Client: How can a small helical binder grip a site made mostly of loops, where greasy side chains lie among histidines and glutamates? It has to cover the nonpolar surface without leaving polar groups stranded. The target is a copper-binding protein from Nitrospira sp. WS110.

The target's sequence is: MFRTLMITVLSLVVIGEAGAPWELATASPPRLHLIEIQAFRFMPQQTIVAPGDRIRWVNRDIVPHTVTAEGGVWLPRILSEGESWEFAVEAGGFYAYFCEFHPHMKGWLEAH

The starting minibinder, 82 residues long, is: DPALRAELRKINWRLRMLRQFMANEPRRIAANRRAIAAGAGGEEGRRLRDGIETLKESFGILRESYDFWQRERREVLAEMAA

Computed backbone of the complex, before any changes:
Amino acid sequence: MFRTLMITVLSLVVIGEAGAPWELATASPPRLHLIEIQAFRFMPQQTIVAPGDRIRWVNRDIVPHTVTAEGGVWLPRILSEGESWEFAVEAGGFYAYFCEFHPHMKGWLEAH
Amino acid sequence: DPALRAELRKINWRLRMLRQFMANEPRRIAANRRAIAAGAGGEEGRRLRDGIETLKESFGILRESYDFWQRERREVLAEMAA
């Protein structure tokens, strides 16, 4: 009985649920997520992240693109061929972005 | 009006960047055409031709964006003058 209580994903049998606040704060080191810009697309178009994670955009196209936040969460970043930029996700929420030069190019982050 | 001035600054930045890239991309197309005419073949020749098509697609989009932001700029200026 005791062993079944846990934690199939986490096996925290006796310690209690994975929802313990201090456990959550220490259990998830920041991740780096790569978004490639190629063929006038952000790839992947949707990225699920956590607060504290970092995003790196890399431009693989031979033409410049921007990474521009709707709502101005960050200043527009121009990326020439091969250039990259990193952004630290500090808060949960939905972060839509686009290229100002090729406005059909849209992407978003979902931070949980 | 601070909100309209901030909007105008963003539009002016977009127009500057669009003008700069619209001027550069035809030059890059011409450079690729010259390299192909000079005998670049095989993988390099394919890369240069693919680059020409990418630059043409980009230029068409940049021109449409430029025309749009020129119209938006005129509207903001008219609103500031009213």

Consultant: The target offers Phe40, Ile62, Val63, Pro64 and Phe101 as nonpolar surface, with Glu100 and His102 close by. The starting binder meets them with two helices. From the first, binder Met17, Leu18 and Phe21 gather around target Phe101, while the second runs past target Phe40, Ile62 and His102. Every structure and outcome here is a computed prediction, untested by experiment. Each design changes one binder residue and is compared with the baseline, meaning the best design up to that point.

Client: What does Arg28→Pro do in the first helix?

Consultant: The predicted effect is strongly negative. Binder Arg28 donates a hydrogen bond to the backbone of target Ile62, and with proline the binder has no reliable placement on the target. Proline cannot donate that bond and tends to distort a helix, so either could be responsible. The baseline stays.

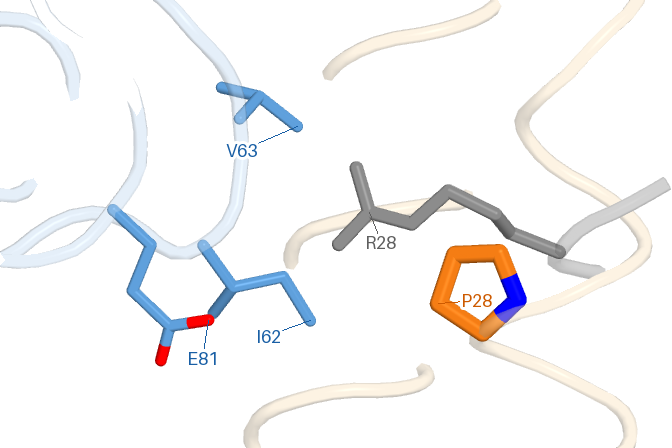
Arg28→Pro near target Ile62, Val63 and Glu81, with the old side chain in gray, the new one in orange and target residues in blue. The close-ups each come from a single predicted structure, whose polar contacts are dashed; the text counts only contacts that most of the models share.

Client: And Glu64→Asp, in the second helix?

Consultant: It is predicted to be harmless, with no real gain, and is not kept. Neither acid makes lasting contact with the target, so shortening the side chain while keeping its charge probably goes unnoticed.

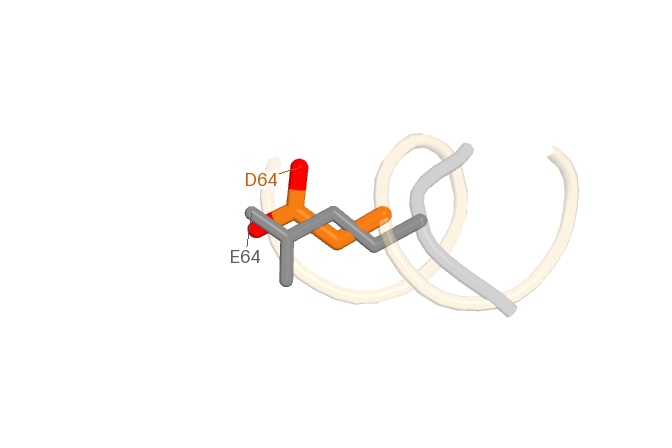
Glu64→Asp, with no target residue close enough to draw.

Client: How does Asn24→Ser fare?

Consultant: It scores above the baseline and is carried forward. The contacts don't explain why, since neither residue at this first-helix position steadily touches the target. A subtle effect on the binder's own shape is possible, but that is a guess.

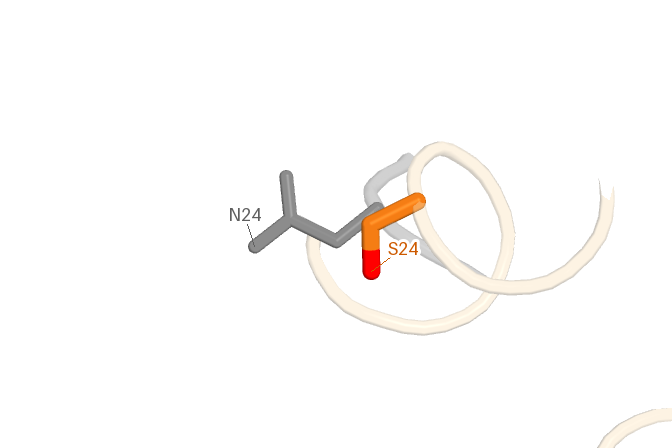
Asn24→Ser, with no target residue within drawing range.

Client: What about Ser58→Tyr, in the second helix?

Consultant: That is a large predicted loss, so serine stays. Binder Ser58 nestles against target Phe40 and Val63 and hydrogen-bonds to His102. Tyrosine bonds to target Asp61 instead and reaches Ile62, and the binder shifts. New contacts form with target Glu100, Phe101 and Pro103, but binder Thr54 and Glu57 leave target Phe40, and binder Ile61 leaves target His102. The ring seems too large for this spot, and the new contacts evidently don't compensate.

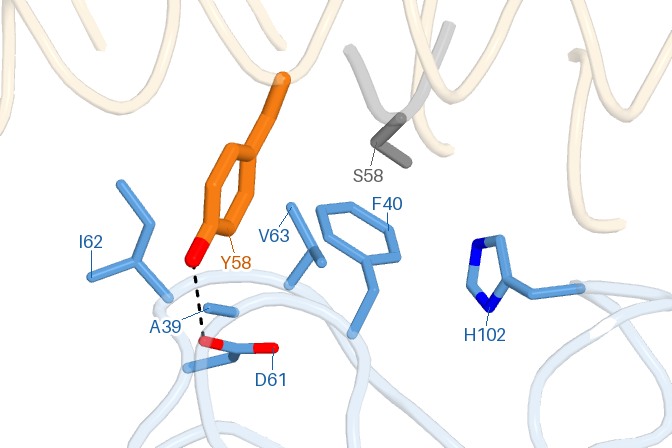
Ser58→Tyr among target Phe40, Asp61, Ile62, Val63 and His102.

Client: One turn earlier on that helix, what happens with Thr54→Val?

Consultant: The computed effect is neutral, and threonine is retained. Both residues rest against target Phe40 and Ile62. Valine has nearly the same shape, with a methyl replacing the hydroxyl, which suggests that shape matters more here than polarity.

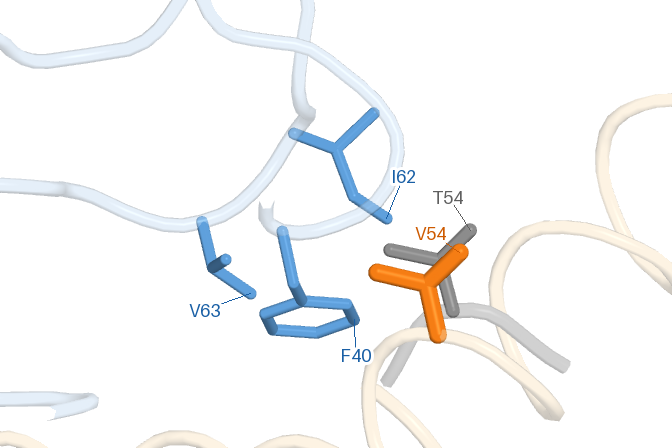
Thr54→Val beside target Phe40, Ile62 and Val63.

Client: What is the prediction for Arg28→Met?

Consultant: It scores below the baseline and is dropped. Methionine only grazes target Ile62, where arginine hydrogen-bonds to the backbone. Since methionine is long, flexible and comfortable in a helix, the loss probably reflects the missing charged, hydrogen-bonding tip.

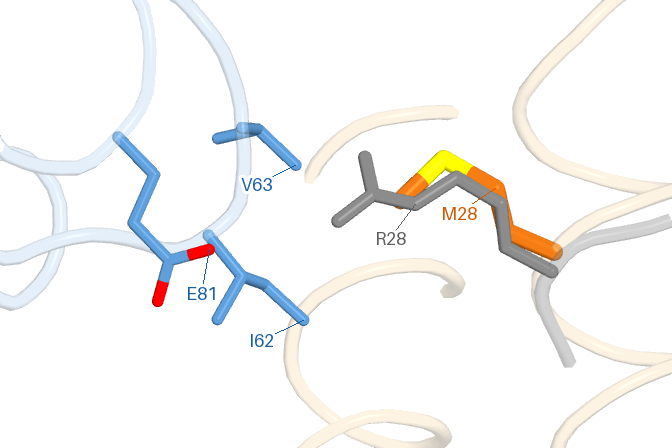
Arg28→Met near target Ile62, Val63 and Glu81.

Client: And Arg28→Val?

Consultant: This is computed to be very unfavorable, so arginine stays. The bond to target Ile62 disappears, and valine makes no lasting target contact in its place. It is short and a poorer helix former, which may be why it costs more than methionine.

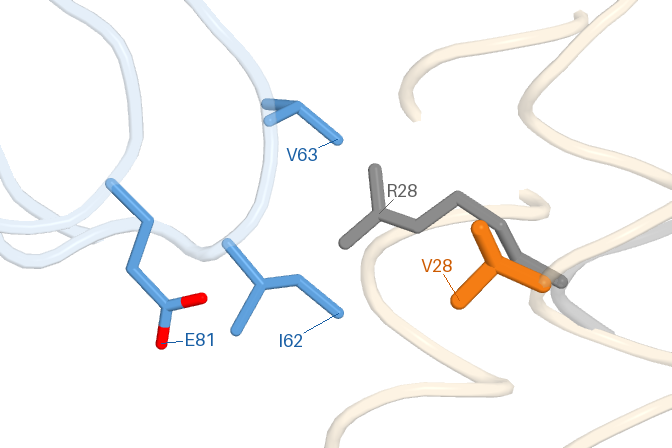
Arg28→Val, shown with target Ile62, Val63 and Glu81.

Client: How does Ser65→Ile do, in the second helix?

Consultant: It is predicted to be very harmful and is set aside. Binder Ser65 just brushes target Phe101 and Pro103, and with isoleucine no trustworthy complex emerges. A branched side chain may crowd that loop, so light contact need not mean spare room.

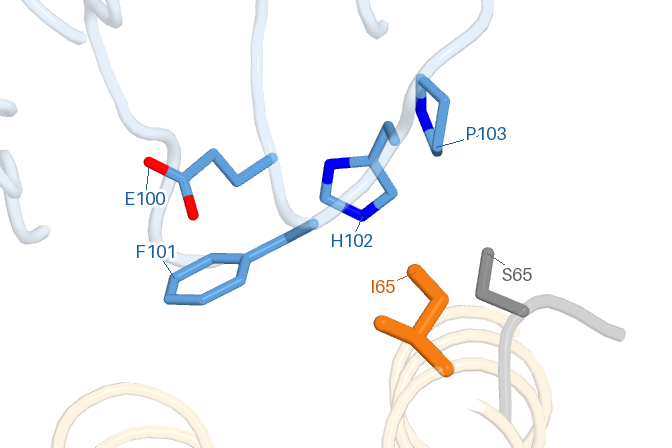
Ser65→Ile beside target Glu100, Phe101, His102 and Pro103.

Client: What does Arg28→Tyr give?

Consultant: A large predicted loss, leaving the baseline as it is. Arginine's bond to the backbone of target Ile62 gives way to a complex too uncertain to interpret. Tyrosine can donate a hydrogen bond, but it is rigid and uncharged. Taken together, the replacements suggest that this position needs both flexible reach and a positively charged donor.

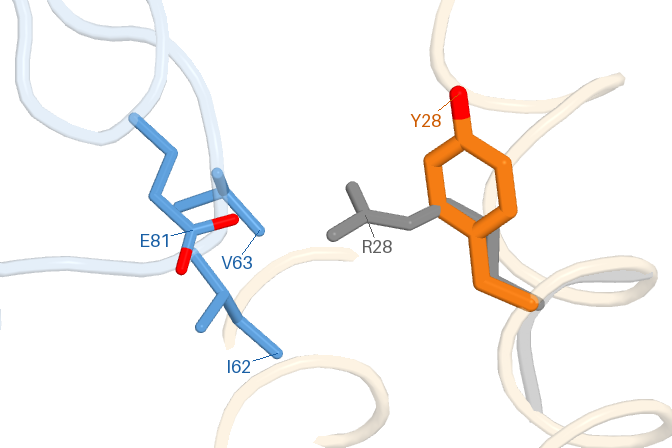
Arg28→Tyr, laid onto the earlier design's pose, near target Ile62, Val63 and Glu81.

Client: What about Ser58→Asp?

Consultant: The predicted effect is positive, and aspartate joins Ser24 in the baseline. Like serine, it lies against target Phe40 and Val63 and hydrogen-bonds to His102. With the same partners, the contacts alone don't account for the gain. A carboxylate may accept a bond from histidine better than a hydroxyl does, while staying compact enough to fit.

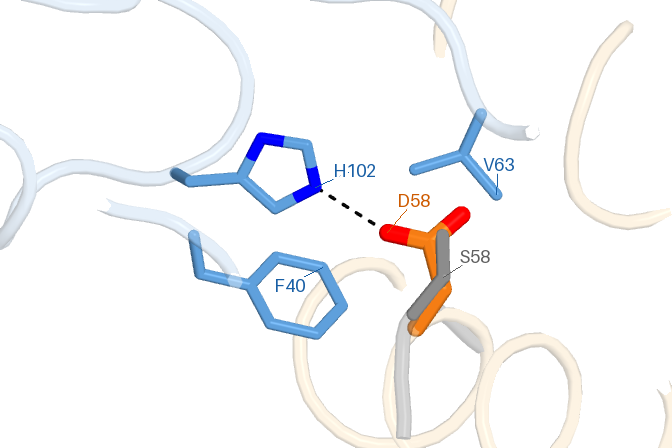
Ser58→Asp with target Phe40, Val63 and His102, the old binder laid onto the new pose.

Client: One turn further along the second helix, what does Leu62→Asp do?

Consultant: It brings a large predicted gain and is carried forward. Binder Leu62 leans on target Phe101 and His102, whereas aspartate hydrogen-bonds to His102, and the binder settles differently. Binder Lys10 gains a salt bridge to target Glu100, and binder Arg14 now lies along that glutamate and bonds to its backbone. In exchange, binder Trp13 leaves target Ile78, while binder Thr54 loses its contact with target Ile62 and binder Arg28 its backbone bond there. The histidine appears to prefer a polar partner, though the rearrangement may contribute as much as the new bond.

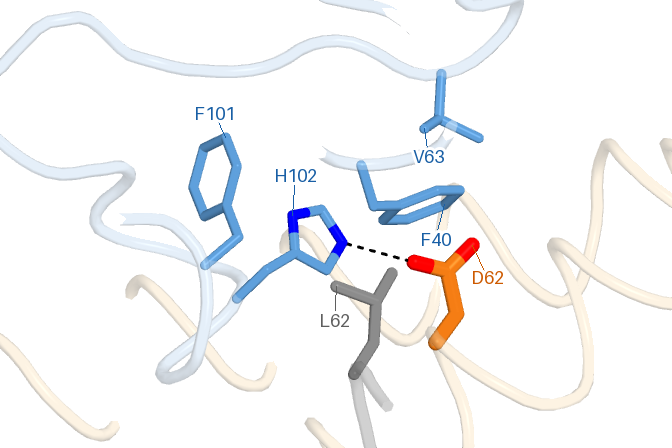
Leu62→Asp among target Phe40, Val63, Phe101 and His102.

Client: In the first helix, how does Arg14→Glu come out?

Consultant: It scores far below the baseline and is discarded. Binder Arg14 holds target Glu100 through a salt bridge, a backbone hydrogen bond and side-chain packing. With glutamate, the binder's position becomes uncertain. The likely cause is that one acid now faces another, turning attraction into repulsion and removing the donor as well.

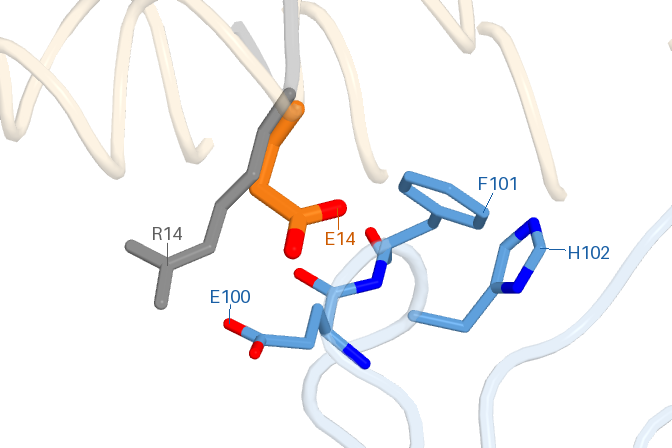
Arg14→Glu, laid onto the earlier design's pose, near target Glu100, Phe101 and His102.

Client: And Asp58→Trp?

Consultant: It is computed to be unfavorable, so aspartate stays. In the current arrangement, binder Asp58 sits against target Phe40. Tryptophan keeps that contact and extends to target Asp61 and Ile62. Elsewhere, binder Phe21 picks up target His102, but binder Leu18 loses target Phe101. As with tyrosine, a bulky ring here seems to disturb packing beyond its own position.

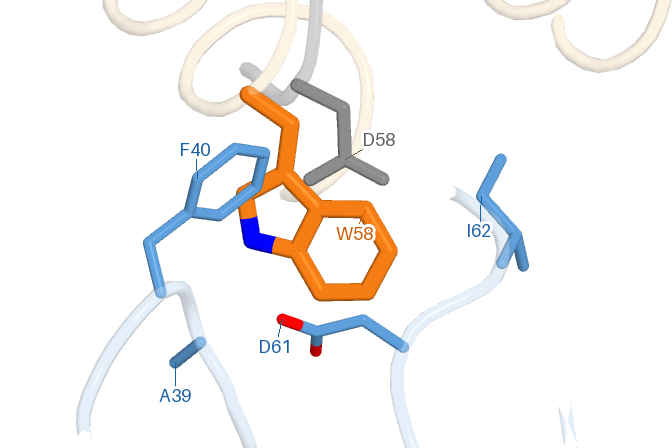
Asp58→Trp beside target Ala39, Phe40, Asp61 and Ile62.

Client: What is the effect of Pro26→Leu, in the first helix?

Consultant: It scores level with the baseline, and proline is retained. Neither residue engages the target. Leucine usually suits a helix better, but any such benefit does not show in this prediction.

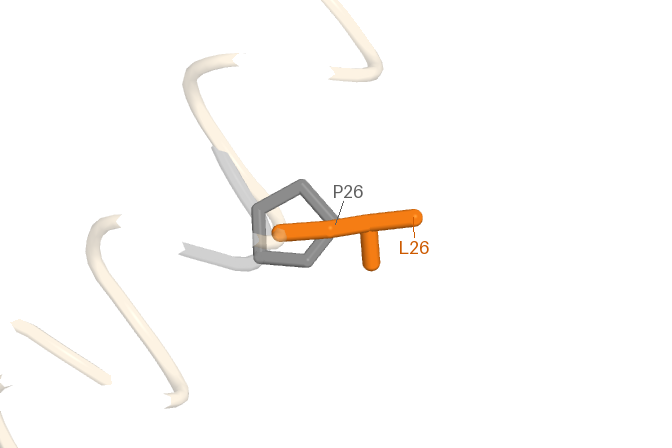
Pro26→Leu, with no target residue near enough to show.

Client: How about Asp62→Trp?

Consultant: The predicted effect is severely negative, and the baseline holds. Binder Asp62 hydrogen-bonds to target His102, while the tryptophan design finds no dependable way to sit on the target. The ring removes the acceptor and adds considerable bulk. Both tryptophan and leucine trail aspartate, which points to a need for a small polar group.

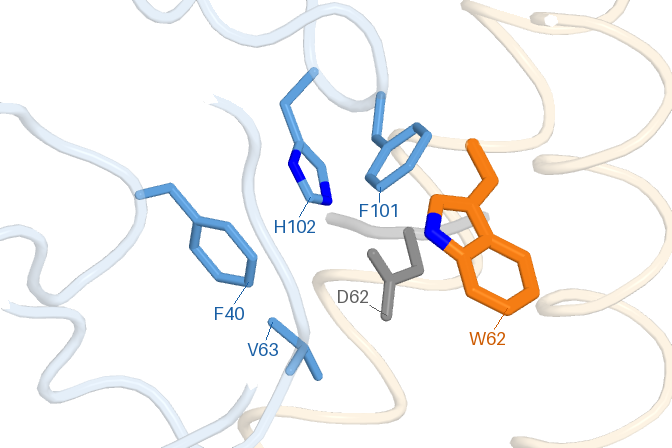
Asp62→Trp among target Phe40, Val63, Phe101 and His102.

Client: What happens with Asp67→Arg, in the second helix?

Consultant: The prediction is essentially unchanged, and the change is not adopted. Neither side chain has a steady partner on the target. That is probably why a charge reversal is tolerated here, unlike at binder position 14.

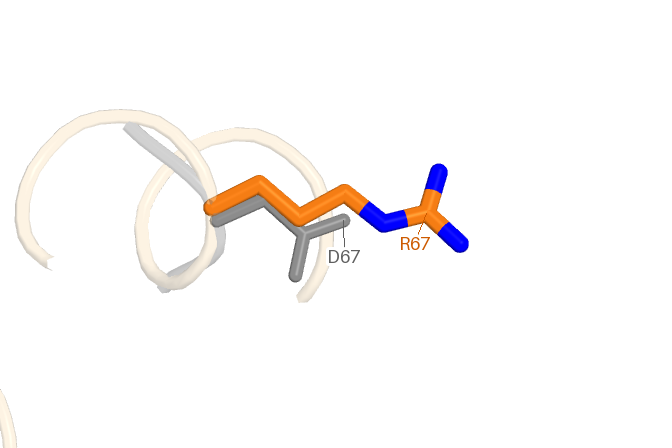
Asp67→Arg, with no target residue close enough to appear.

Client: And Gln20→Arg, in the first helix?

Consultant: It is predicted to be harmless but no help, so glutamine stays. Although this position neighbors binder Phe21, neither glutamine nor arginine holds a contact with the target. The added charge seems to have nothing to pair with there.

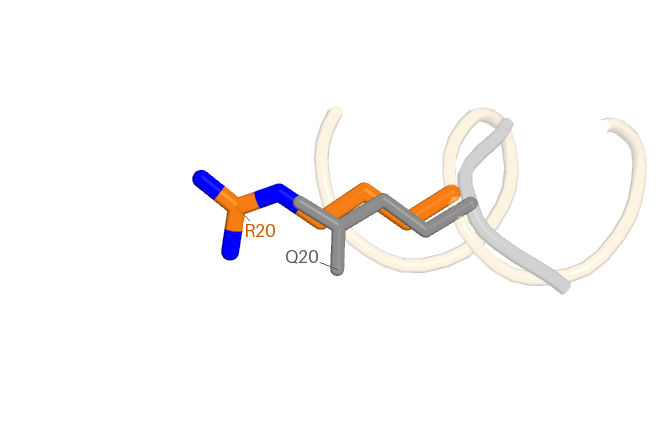
Gln20→Arg, with no target residue in drawing range.

Client: What does Ala6→Arg do, near the start of that helix?

Consultant: There is no clear predicted gain or loss, and alanine is kept. Neither residue makes steady contact with the target. Binder Lys10 does lose its salt bridge to target Glu100, apparently at little cost, which suggests that this bridge is secondary.

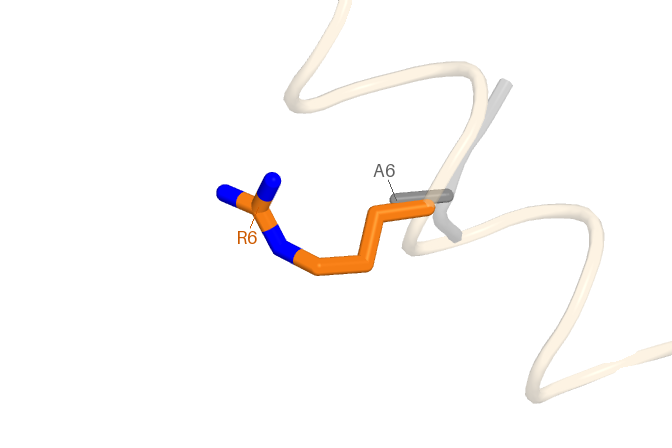
Ala6→Arg, with no target residue close enough to be drawn.

Client: Which design comes out best overall?

Consultant: The one carrying Asn24→Ser/Ser58→Asp/Leu62→Asp. It scores far above the start, and its interface is predicted with confidence, though whether it really binds is unknown.

Its sequence is: DPALRAELRKINWRLRMLRQFMASEPRRIAANRRAIAAGAGGEEGRRLRDGIETLKEDFGIDRESYDFWQRERREVLAEMAA

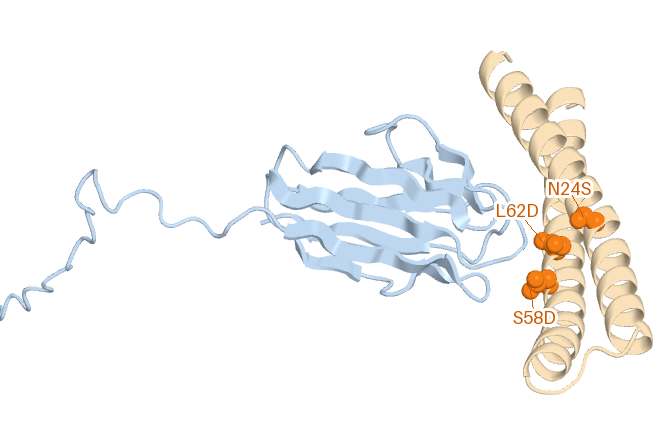
The whole final complex, with the target in pale blue, the binder in pale orange and the side chains that differ from the start as orange spheres.

Client: So what does this target want from a binder?

Consultant: The predictions favor a nonpolar center with well-placed charges around it. Binder Trp13, Met17, Leu18 and Phe21 surround target Phe101, binder Leu55 meets target Ile62, and binder Ile61 meets target Phe40. Binder Phe68 and Trp69 cover target Pro103, with Trp69 also bonding to the backbone of Phe101. These positions are never varied, so their importance is inferred from the structure alone.

The evidence for the polar positions is more direct. The predictions favor arginine at binder position 14, facing target Glu100, and at 28, where it ends up lying against target Ile62 and forming a salt bridge with Glu81. They favor a compact acid at binder position 62 to hydrogen-bond with target His102, aspartate at 58 beside target Phe40, and serine over isoleucine at 65. Serine is also preferred at binder position 24, for reasons the contacts leave open.

What they disfavor is a large ring at binder position 58 or 62, an acid opposite target Glu100, and an uncharged replacement for binder Arg28. Away from the interface, most changes make little predicted difference.